A glutamate stands out from the helical surface considered here, with a row of aspartates running along a neighbouring helix. The target is a PhoU domain-containing protein from an unclassified Methylobacterium, possibly a single domain of it, and the binder is a nanobody. All structures and binding effects described here are computed, not measured.

Target sequence: MRDLSPEDAQAVDRLAFHLLREAYCDLAGVMMRANAEAARTVLGTIEQRLTDTLGRFHSETAEGAASTAIVIAVGDRIGDVMDEAQNRTGAGASALRRAADPRS

Starting nanobody: EVQLVESGGGLVQPGGSLRLSCAASGSIRIINVMAWYRQAPGKGRELVAGIRSSGKTKYADSVKGRFTISRDNAKNTLYLQMNSLRPEDTAVYYCAFLYGLSFSSEINVYWGQGTLVTVSS

Predicted complex (target, then binder):
Amino acid sequence: MRDLSPEDAQAVDRLAFHLLREAYCDLAGVMMRANAEAARTVLGTIEQRLTDTLGRFHSETAEGAASTAIVIAVGDRIGDVMDEAQNRTGAGASALRRAADPRS
Amino acid sequence: EVQLVESGGGLVQPGGSLRLSCAASGSIRIINVMAWYRQAPGKGRELVAGIRSSGKTKYADSVKGRFTISRDNAKNTLYLQMNSLRPEDTAVYYCAFLYGLSFSSEINVYWGQGTLVTVSS
Repeated sequence: MRDLSPEDAQAVDRLAFHLLREAYCDLAGVMMRANAEAARTVLGTIEQRLTDTLGRFHSETAEGAASTAIVIAVGDRIGDVMDEAQNRTGAGASALRRAADPRS
Repeated sequence: EVQLVESGGGLVQPGGSLRLSCAASGSIRIINVMAWYRQAPGKGRELVAGIRSSGKTKYADSVKGRFTISRDNAKNTLYLQMNSLRPEDTAVYYCAFLYGLSFSSEINVYWGQGTLVTVSS
């Protein structure tokens, strides 16, 4: 069963991505419950590494609208996972804003 | 390094409209999030709206239906159209550039100096 149809191969990729997204969100939740400050640092570092990797992938591949469109679309899908993980932990919108507050 | 310059703030009566602009310059990567935050006196800074390079948007519940975020990727310029303004919208509005993938990125956030919006009769 190594030769899947194109439709079946796409379904495999979709399901695998979904399961990894759920695992990532579960792990983020476990880390936040254990130590919220350390978890935020680790999750932020992971996001930074992924952002840098997509930037390097874009600059190292053939130029053109198709390459840019692929990198942007991949970034969107990964960004949705990152936002979902933060929504489940309650860490998202308030943590960075409070730490970066420039007010008196 | 990214530099951000906001404009368009001012004094407006309740029910009025304003359009904020933010010009970004410097080392701008294609994967980014731009956003508007605001900070009322005595309160913390809060997300108003964000927009990814793809054009996907996110809004705070308090501004949905009244505010519209948009961006011009060719000019690296961010906009916020604010309609049906209320006194509680009074705040300093900050442009933010988030070097990351999510609307809630916690690292490498660049801020403008802010533009004051006052809604008062």

Residues are numbered sequentially along each chain, not by an antibody scheme. At the start, the nanobody's CDR1 lies against target H58, V71 and I72, CDR2 faces target D76, D80 and D83, and CDR3 reaches across target E47. Every substitution is in the nanobody, and each mutant is built on and compared with the best design so far.

## Mutant 1: CDR2 and CDR3

R52→T/F103→Y/N108→D gives a large predicted loss. In the starting design, nanobody R52 forms salt bridges with target D76, D80 and D83, F103 rests on target D83, and N108 only grazes target Q48. The mutant has no reliably modelled pose, so its contacts cannot be read. Removing a positive charge from an acidic patch is a plausible cause, although the substitutions cannot be separated.

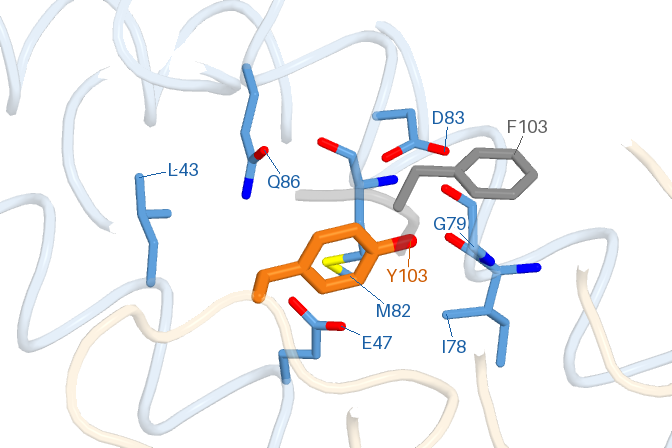
F103→Y laid onto the earlier pose near target E47, M82, D83 and Q86, with the old side chain gray, the new one orange and target residues blue. Each close-up shows one of several predicted models, with close polar atoms joined by dashes; the text follows the consensus of the predictions, so the two can differ.

## Mutant 2: Positions 52, 58 and 103

With R52→Q/K58→S/F103→R, predicted binding is much weaker, and again the nanobody cannot be placed with confidence. Glutamine can donate hydrogen bonds but cannot replace arginine's salt bridges. Nanobody K58 was only marginally in contact with target N87. An arginine at 103, where phenylalanine lay against target D83, does not rescue this combination.

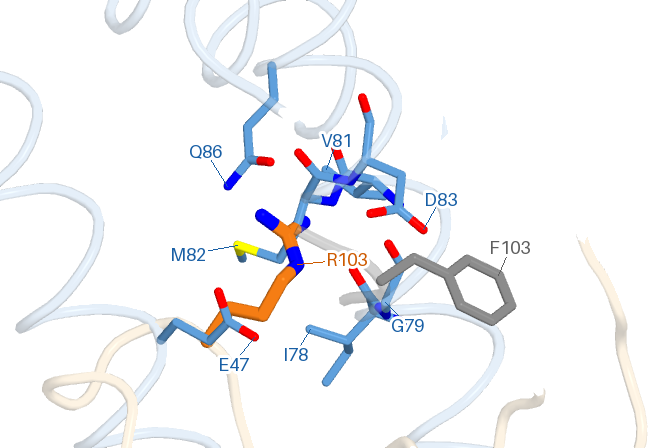
F103→R laid onto the earlier pose near target E47, M82, D83 and Q86.

## Mutant 3: Two histidines

R29→H/I107→H is predicted to be beneficial and becomes the best design so far. Nanobody H29 gives up the arginine's salt bridge to target D52 and finds no lasting partner. H107 lies against target G44 as the isoleucine did, while nanobody S102 loses touch with target M82. These contacts do not explain the gain, but they suggest that the salt bridge is dispensable.

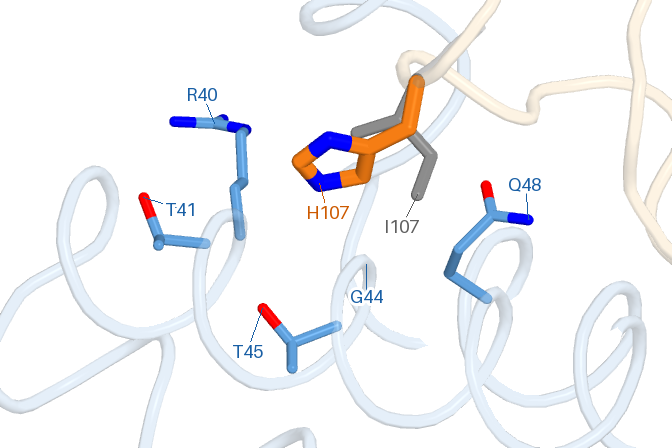
I107→H beside target R40, G44 and Q48.

## Mutant 4: Positions 99 and 102

Y99→S/S102→Y produces a predicted loss. Nanobody Y99 lay against target Q48 and T51 and hydrogen-bonded to target D52, whereas serine holds none of these. Tyrosine at 102 spreads over target E47, G79, M82 and Q86, but the backbone hydrogen bond from this position to E47 disappears. The pose shifts, and nanobody L101 and F103 both lose packing, as though the ring were too bulky for its place.

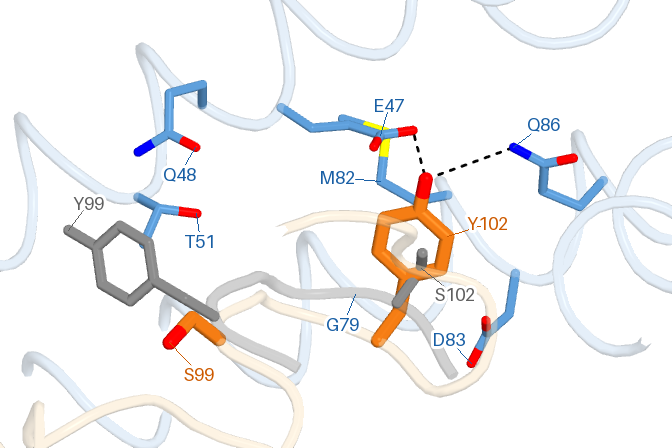
S102→Y and Y99→S among target E47, Q48, T51, M82 and Q86.

## Mutant 5: Position 99

Y99→S alone is predicted to be neutral and is not kept. The serine merely brushes target Q48, so the tyrosine's packing and its hydrogen bond to target D52 appear to contribute little overall. By comparison, the loss in mutant 4 points to S102→Y.

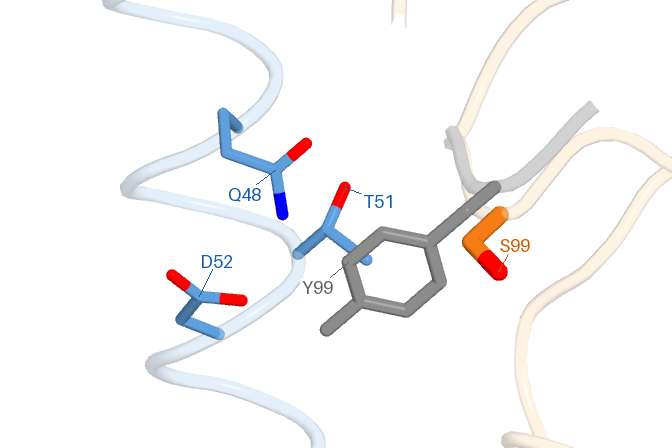
Y99→S near target Q48, T51 and D52.

## Mutant 6: CDR1 and CDR3

Predicted binding is weaker with I30→N/Y99→H/N108→L. Nanobody N30 trades nonpolar packing on target H58 for a hydrogen bond to it. H99 makes no stable contact, and L108 cannot form the hydrogen bond that the asparagine makes to target Q48 in the best design so far. Since position 99 tolerates serine, the other two substitutions are the likelier causes.

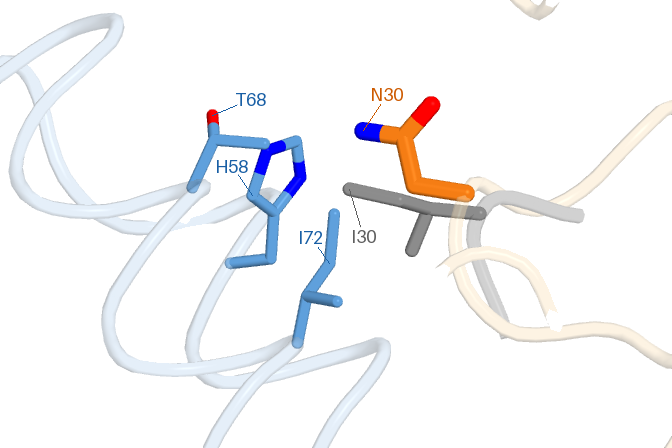
I30→N near target H58, T68 and I72.

## Mutant 7: Positions 52, 56 and 100

R52→M/K56→A/G100→N is predicted to be strongly deleterious and yields no dependable pose. It removes both nanobody charges that paired with the target's aspartates, including the K56 salt bridge to D80. It also adds a side chain where nanobody G100 skimmed target E47 and T51. Methionine is long but uncharged, so the result again fits a need for positive charge, without isolating it.

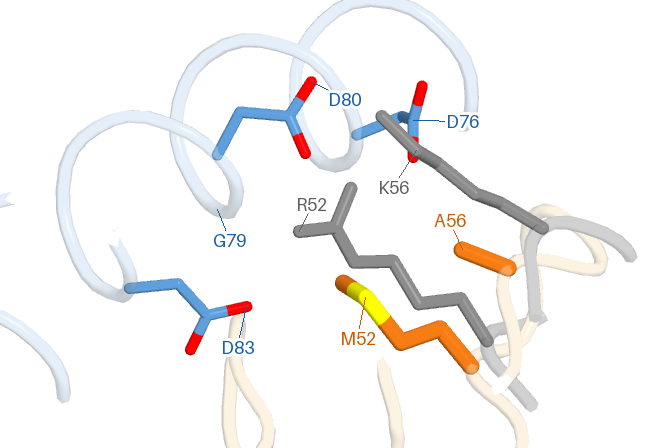
R52→M and K56→A facing target D76, D80 and D83.

## Mutant 8: Threonine at 54

S54→T brings a predicted loss. Threonine keeps the serine's hydrogen bond and packing with target D76 and also touches target I72. The contacts alone do not account for the loss, though the extra methyl group may fit poorly so close to the helix.

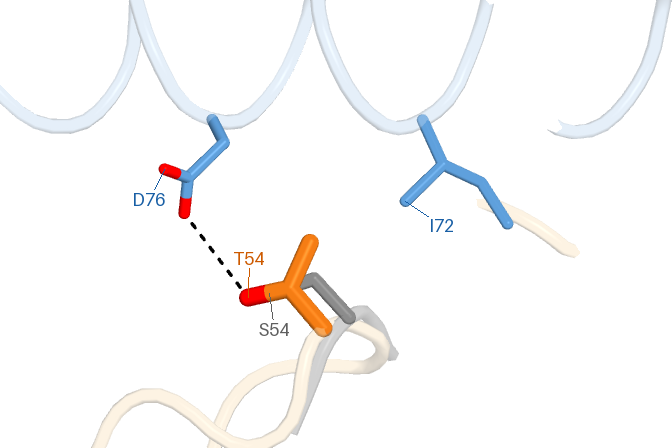
S54→T beside target I72 and D76.

## Mutant 9: Positions 54 and 103

For S54→K/F103→Y, the predicted loss is large. Nanobody K54 lies against target I72 and D76, but forms no salt bridge and gives up the serine's hydrogen bond. Y103 stays on target D83 without its backbone hydrogen bond, and nanobody R52 loses its bond to the target D76 backbone. Either substitution may be responsible, but placing a positive charge near an aspartate does not guarantee that they pair.

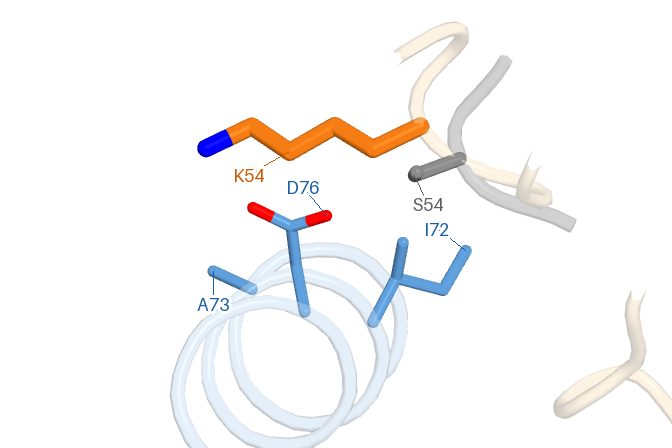
S54→K beside target I72, A73 and D76.

## Mutant 10: Proline at 54

S54→P is predicted to be deleterious. Proline still touches target D76 but has neither a hydroxyl nor a backbone NH to donate. Nanobody R52 also loses its hydrogen bond to the target G79 backbone, and new CDR1 contacts do not compensate. Together, the substitutions at 54 suggest that both small size and a hydroxyl matter.

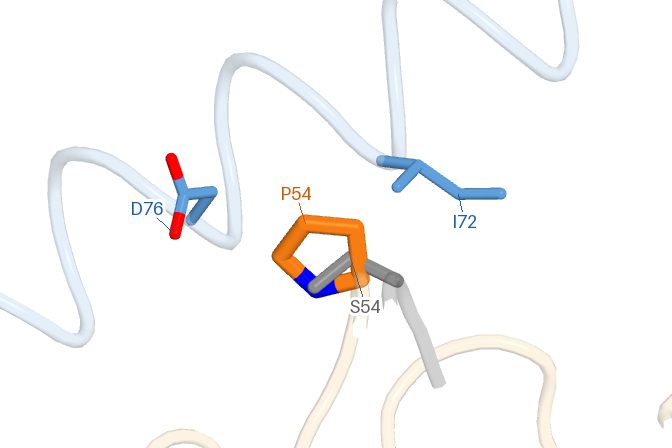
S54→P beside target I72 and D76.

## Mutant 11: Positions 101 and 104

L101→Y/S104→N weakens predicted binding. Nanobody L101 sits between helices, against target E47, L50, G75, I78 and M82. Tyrosine leaves M82, extends to target T51, L54 and G79, and hydrogen-bonds to the L50 backbone. N104 exchanges target L96 for Q86, and nanobody S102 loses a hydrogen bond to target E47. The larger ring may displace the loop, though N104 could share the cost.

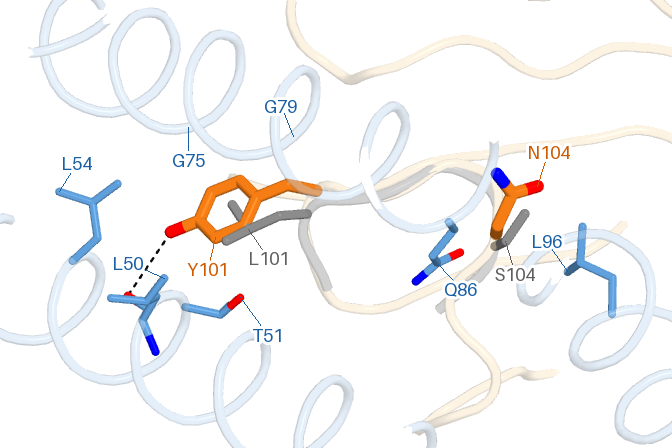
L101→Y and S104→N near target L50, T51, L54, G75, Q86 and L96.

## Mutant 12: Valine at 101

L101→V leaves predicted binding essentially unchanged and is not carried forward. Valine keeps the backbone hydrogen bond to target E47 and packs against E47, G75, I78 and G79, although it no longer reaches L50 or M82. Glycines leave a helix surface open to close packing, and a smaller aliphatic side chain seems sufficient here.

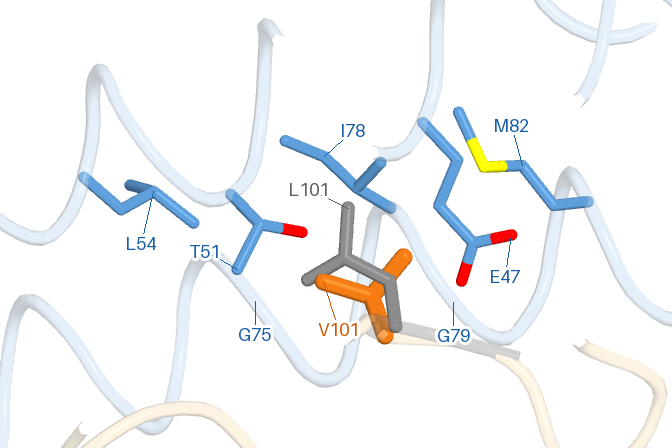
L101→V among target E47, G75, I78, G79 and M82.

## Mutant 13: Position 31

I31→P gives a predicted gain and joins the two histidines in the best design so far. Isoleucine touched target T51 and V71, while proline lies against the hydrophobic pair L54 and V71. Nearby, nanobody S53 gains contact with target I72, and L101 shifts toward target T51. Proline may suit this patch because it offers a compact nonpolar ring while restraining the CDR1 backbone.

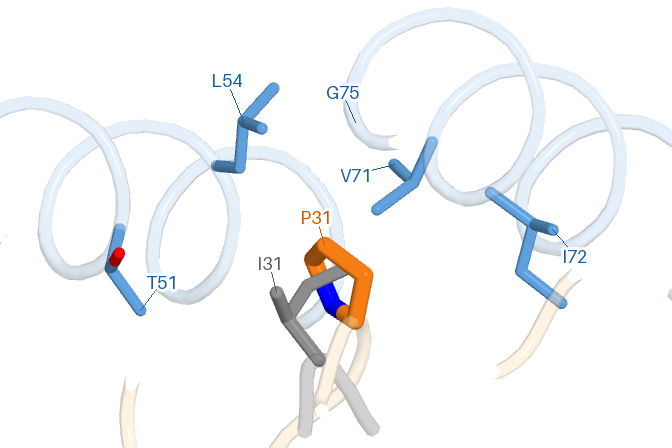
I31→P near target T51, L54, V71 and I72.

## Mutant 14: Positions 99 and 104

Y99→D/S104→G is predicted to be neutral, so the best design so far stands. Nanobody D99 only grazes target Q48 and T51 and loses the tyrosine's hold on target D52. G104 forms a backbone hydrogen bond to target Q86, which the serine scarcely reached. Position 99 again looks tolerant, although opposing effects could cancel.

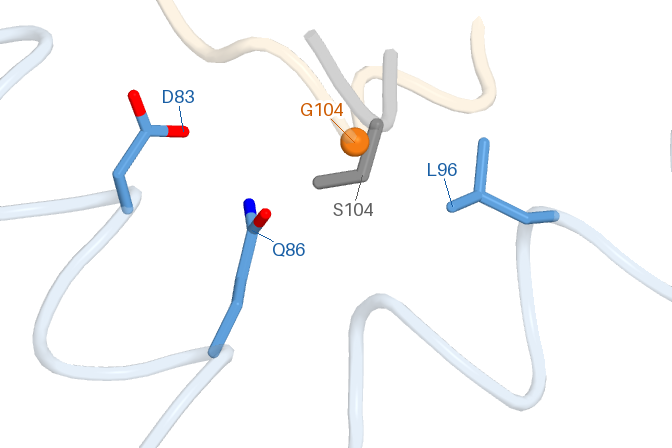
S104→G near target D83, Q86 and L96.

## Mutant 15: Positions 29, 31 and 107

A predicted loss follows H29→L/P31→I/H107→R. Nanobody L29 has no stable contact, where histidine just touched target T51, and I31 leaves target L54 to lie on V71 and I72. R107 stays against target G44 but lacks the histidine's hydrogen bond to the target R40 backbone. Reversing the beneficial proline substitution probably explains at least part of the loss.

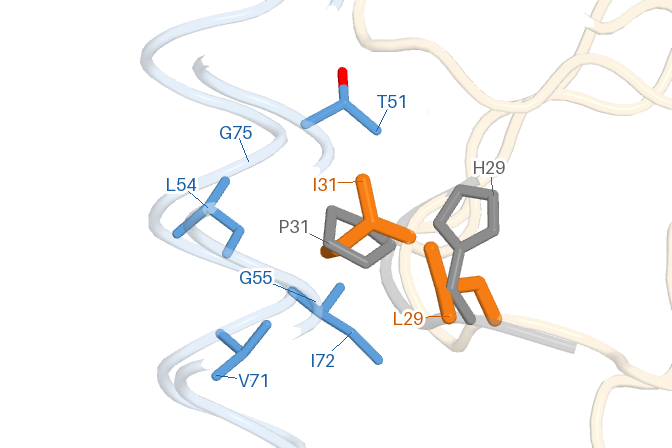
P31→I and H29→L near target T51, L54, V71 and I72.

## Mutant 16: Positions 103 and 105

F103→Y/S105→I is predicted to be deleterious. Nanobody Y103 preserves both packing and the backbone hydrogen bond at target D83. I105 replaces a hydrogen bond to target E47 with nonpolar contact at target A95, and nanobody H107 leaves target G44. Losing a partner for the glutamate is a plausible cost, but Y103 appears only in weaker mutants and cannot be cleared.

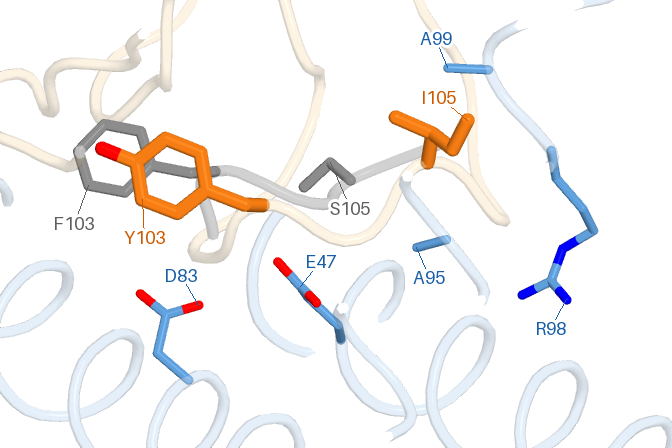
S105→I and F103→Y near target E47, D83 and A95.

## Mutant 17: Positions 102 and 108

With S102→Y/N108→P, predicted binding is far weaker. As in mutant 4, nanobody Y102 covers more of the target, including G79, M82 and Q86, but loses the backbone hydrogen bond to E47. This time nanobody L101 loses its own backbone bond to that glutamate too. P108 gives up only a faint contact with target Q48, though it may distort the loop. Wider coverage seems a poor exchange for backbone anchoring.

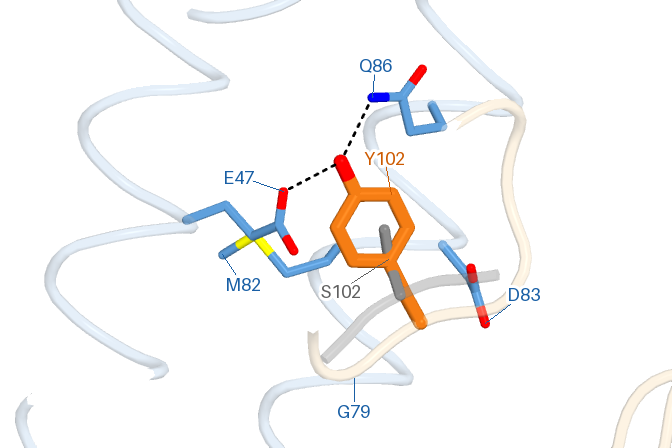
S102→Y among target E47, G79, M82, D83 and Q86.

## Mutant 18: Aspartate at 101

L101→D results in a predicted loss. In the best design so far, the leucine packs against target T51, L54 and I78 and makes a backbone hydrogen bond to target E47. Aspartate retains none of these and touches only target G75. A carboxylate is probably costly to bury in a largely nonpolar groove flanked by acidic residues.

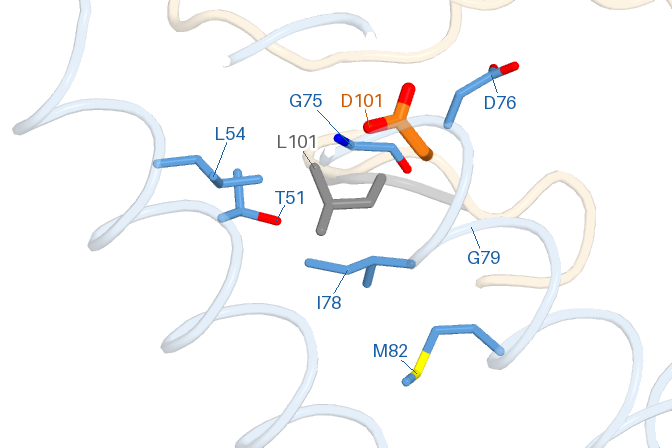
D101 of the L101→D mutant among target T51, L54, G75 and I78.

## Mutant 19: Positions 33, 52 and 98

V33→I/R52→K/L98→Q is predicted to be beneficial, and all three substitutions are kept. Nanobody K52 retains salt bridges to target D80 and D83 while giving up the arginine's contacts with D76 and G79. Position 33 remains out of steady contact, and Q98 only brushes target L96. Elsewhere, nanobody H29 gains hydrogen bonds to target H58 and T68. No single substitution can be credited, but lysine preserves the charge that threonine, glutamine and methionine lacked.

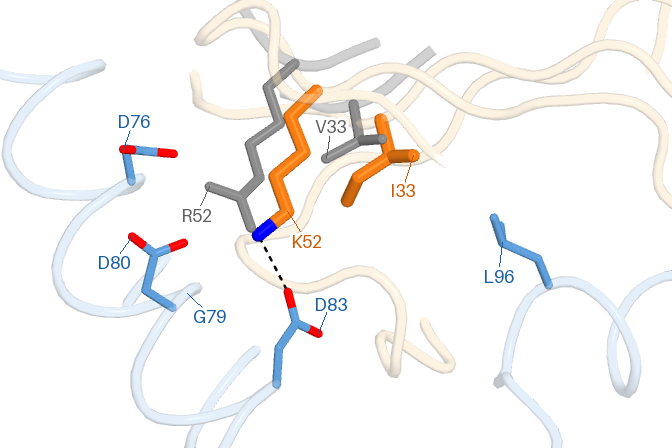
R52→K and V33→I, with target D76, D80, D83 and L96.

## What the predictions favor

Mutant 19 is the best design overall. It carries R29→H/I31→P/V33→I/R52→K/L98→Q/I107→H, and its predicted binding is much stronger than that of the starting nanobody, with a confidently modelled interface.

Final nanobody: EVQLVESGGGLVQPGGSLRLSCAASGSIHIPNIMAWYRQAPGKGRELVAGIKSSGKTKYADSVKGRFTISRDNAKNTLYLQMNSLRPEDTAVYYCAFQYGLSFSSEHNVYWGQGTLVTVSS

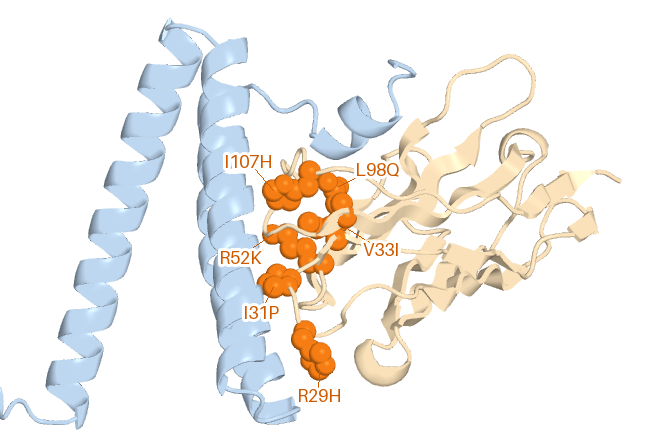
The final complex, with the target pale blue, the nanobody pale orange and side chains that differ from the start as orange spheres.

At the target's row of D76, D80 and D83, the predictions favor positive charge from CDR2. Nanobody position 52 accepts arginine or lysine, K56 pairs with target D76 and D80 in the final design, and position 54 does best as a small serine bonded to D76.

Around target E47, they favor a CDR3 backbone close enough to hydrogen-bond from positions 101 and 102. That goes with leucine or valine at 101, packed toward target G75 and I78, and serine at 102. Nanobody F103 lies against target D83, and no mutant replacing it fares well, although it is never changed alone.

In CDR1, they favor proline at 31 against target L54 and V71. Histidines at nanobody positions 29 and 107 accompany a predicted gain but are not tested separately, while position 99 is comparatively permissive.

The changes to avoid are removing the charge at 52, replacing the serine at 54, burying an acid at 101 and crowding 102, and possibly 101, with an aromatic ring. On this target, the predictions favor matched charge and a close backbone fit over extra contact from larger side chains.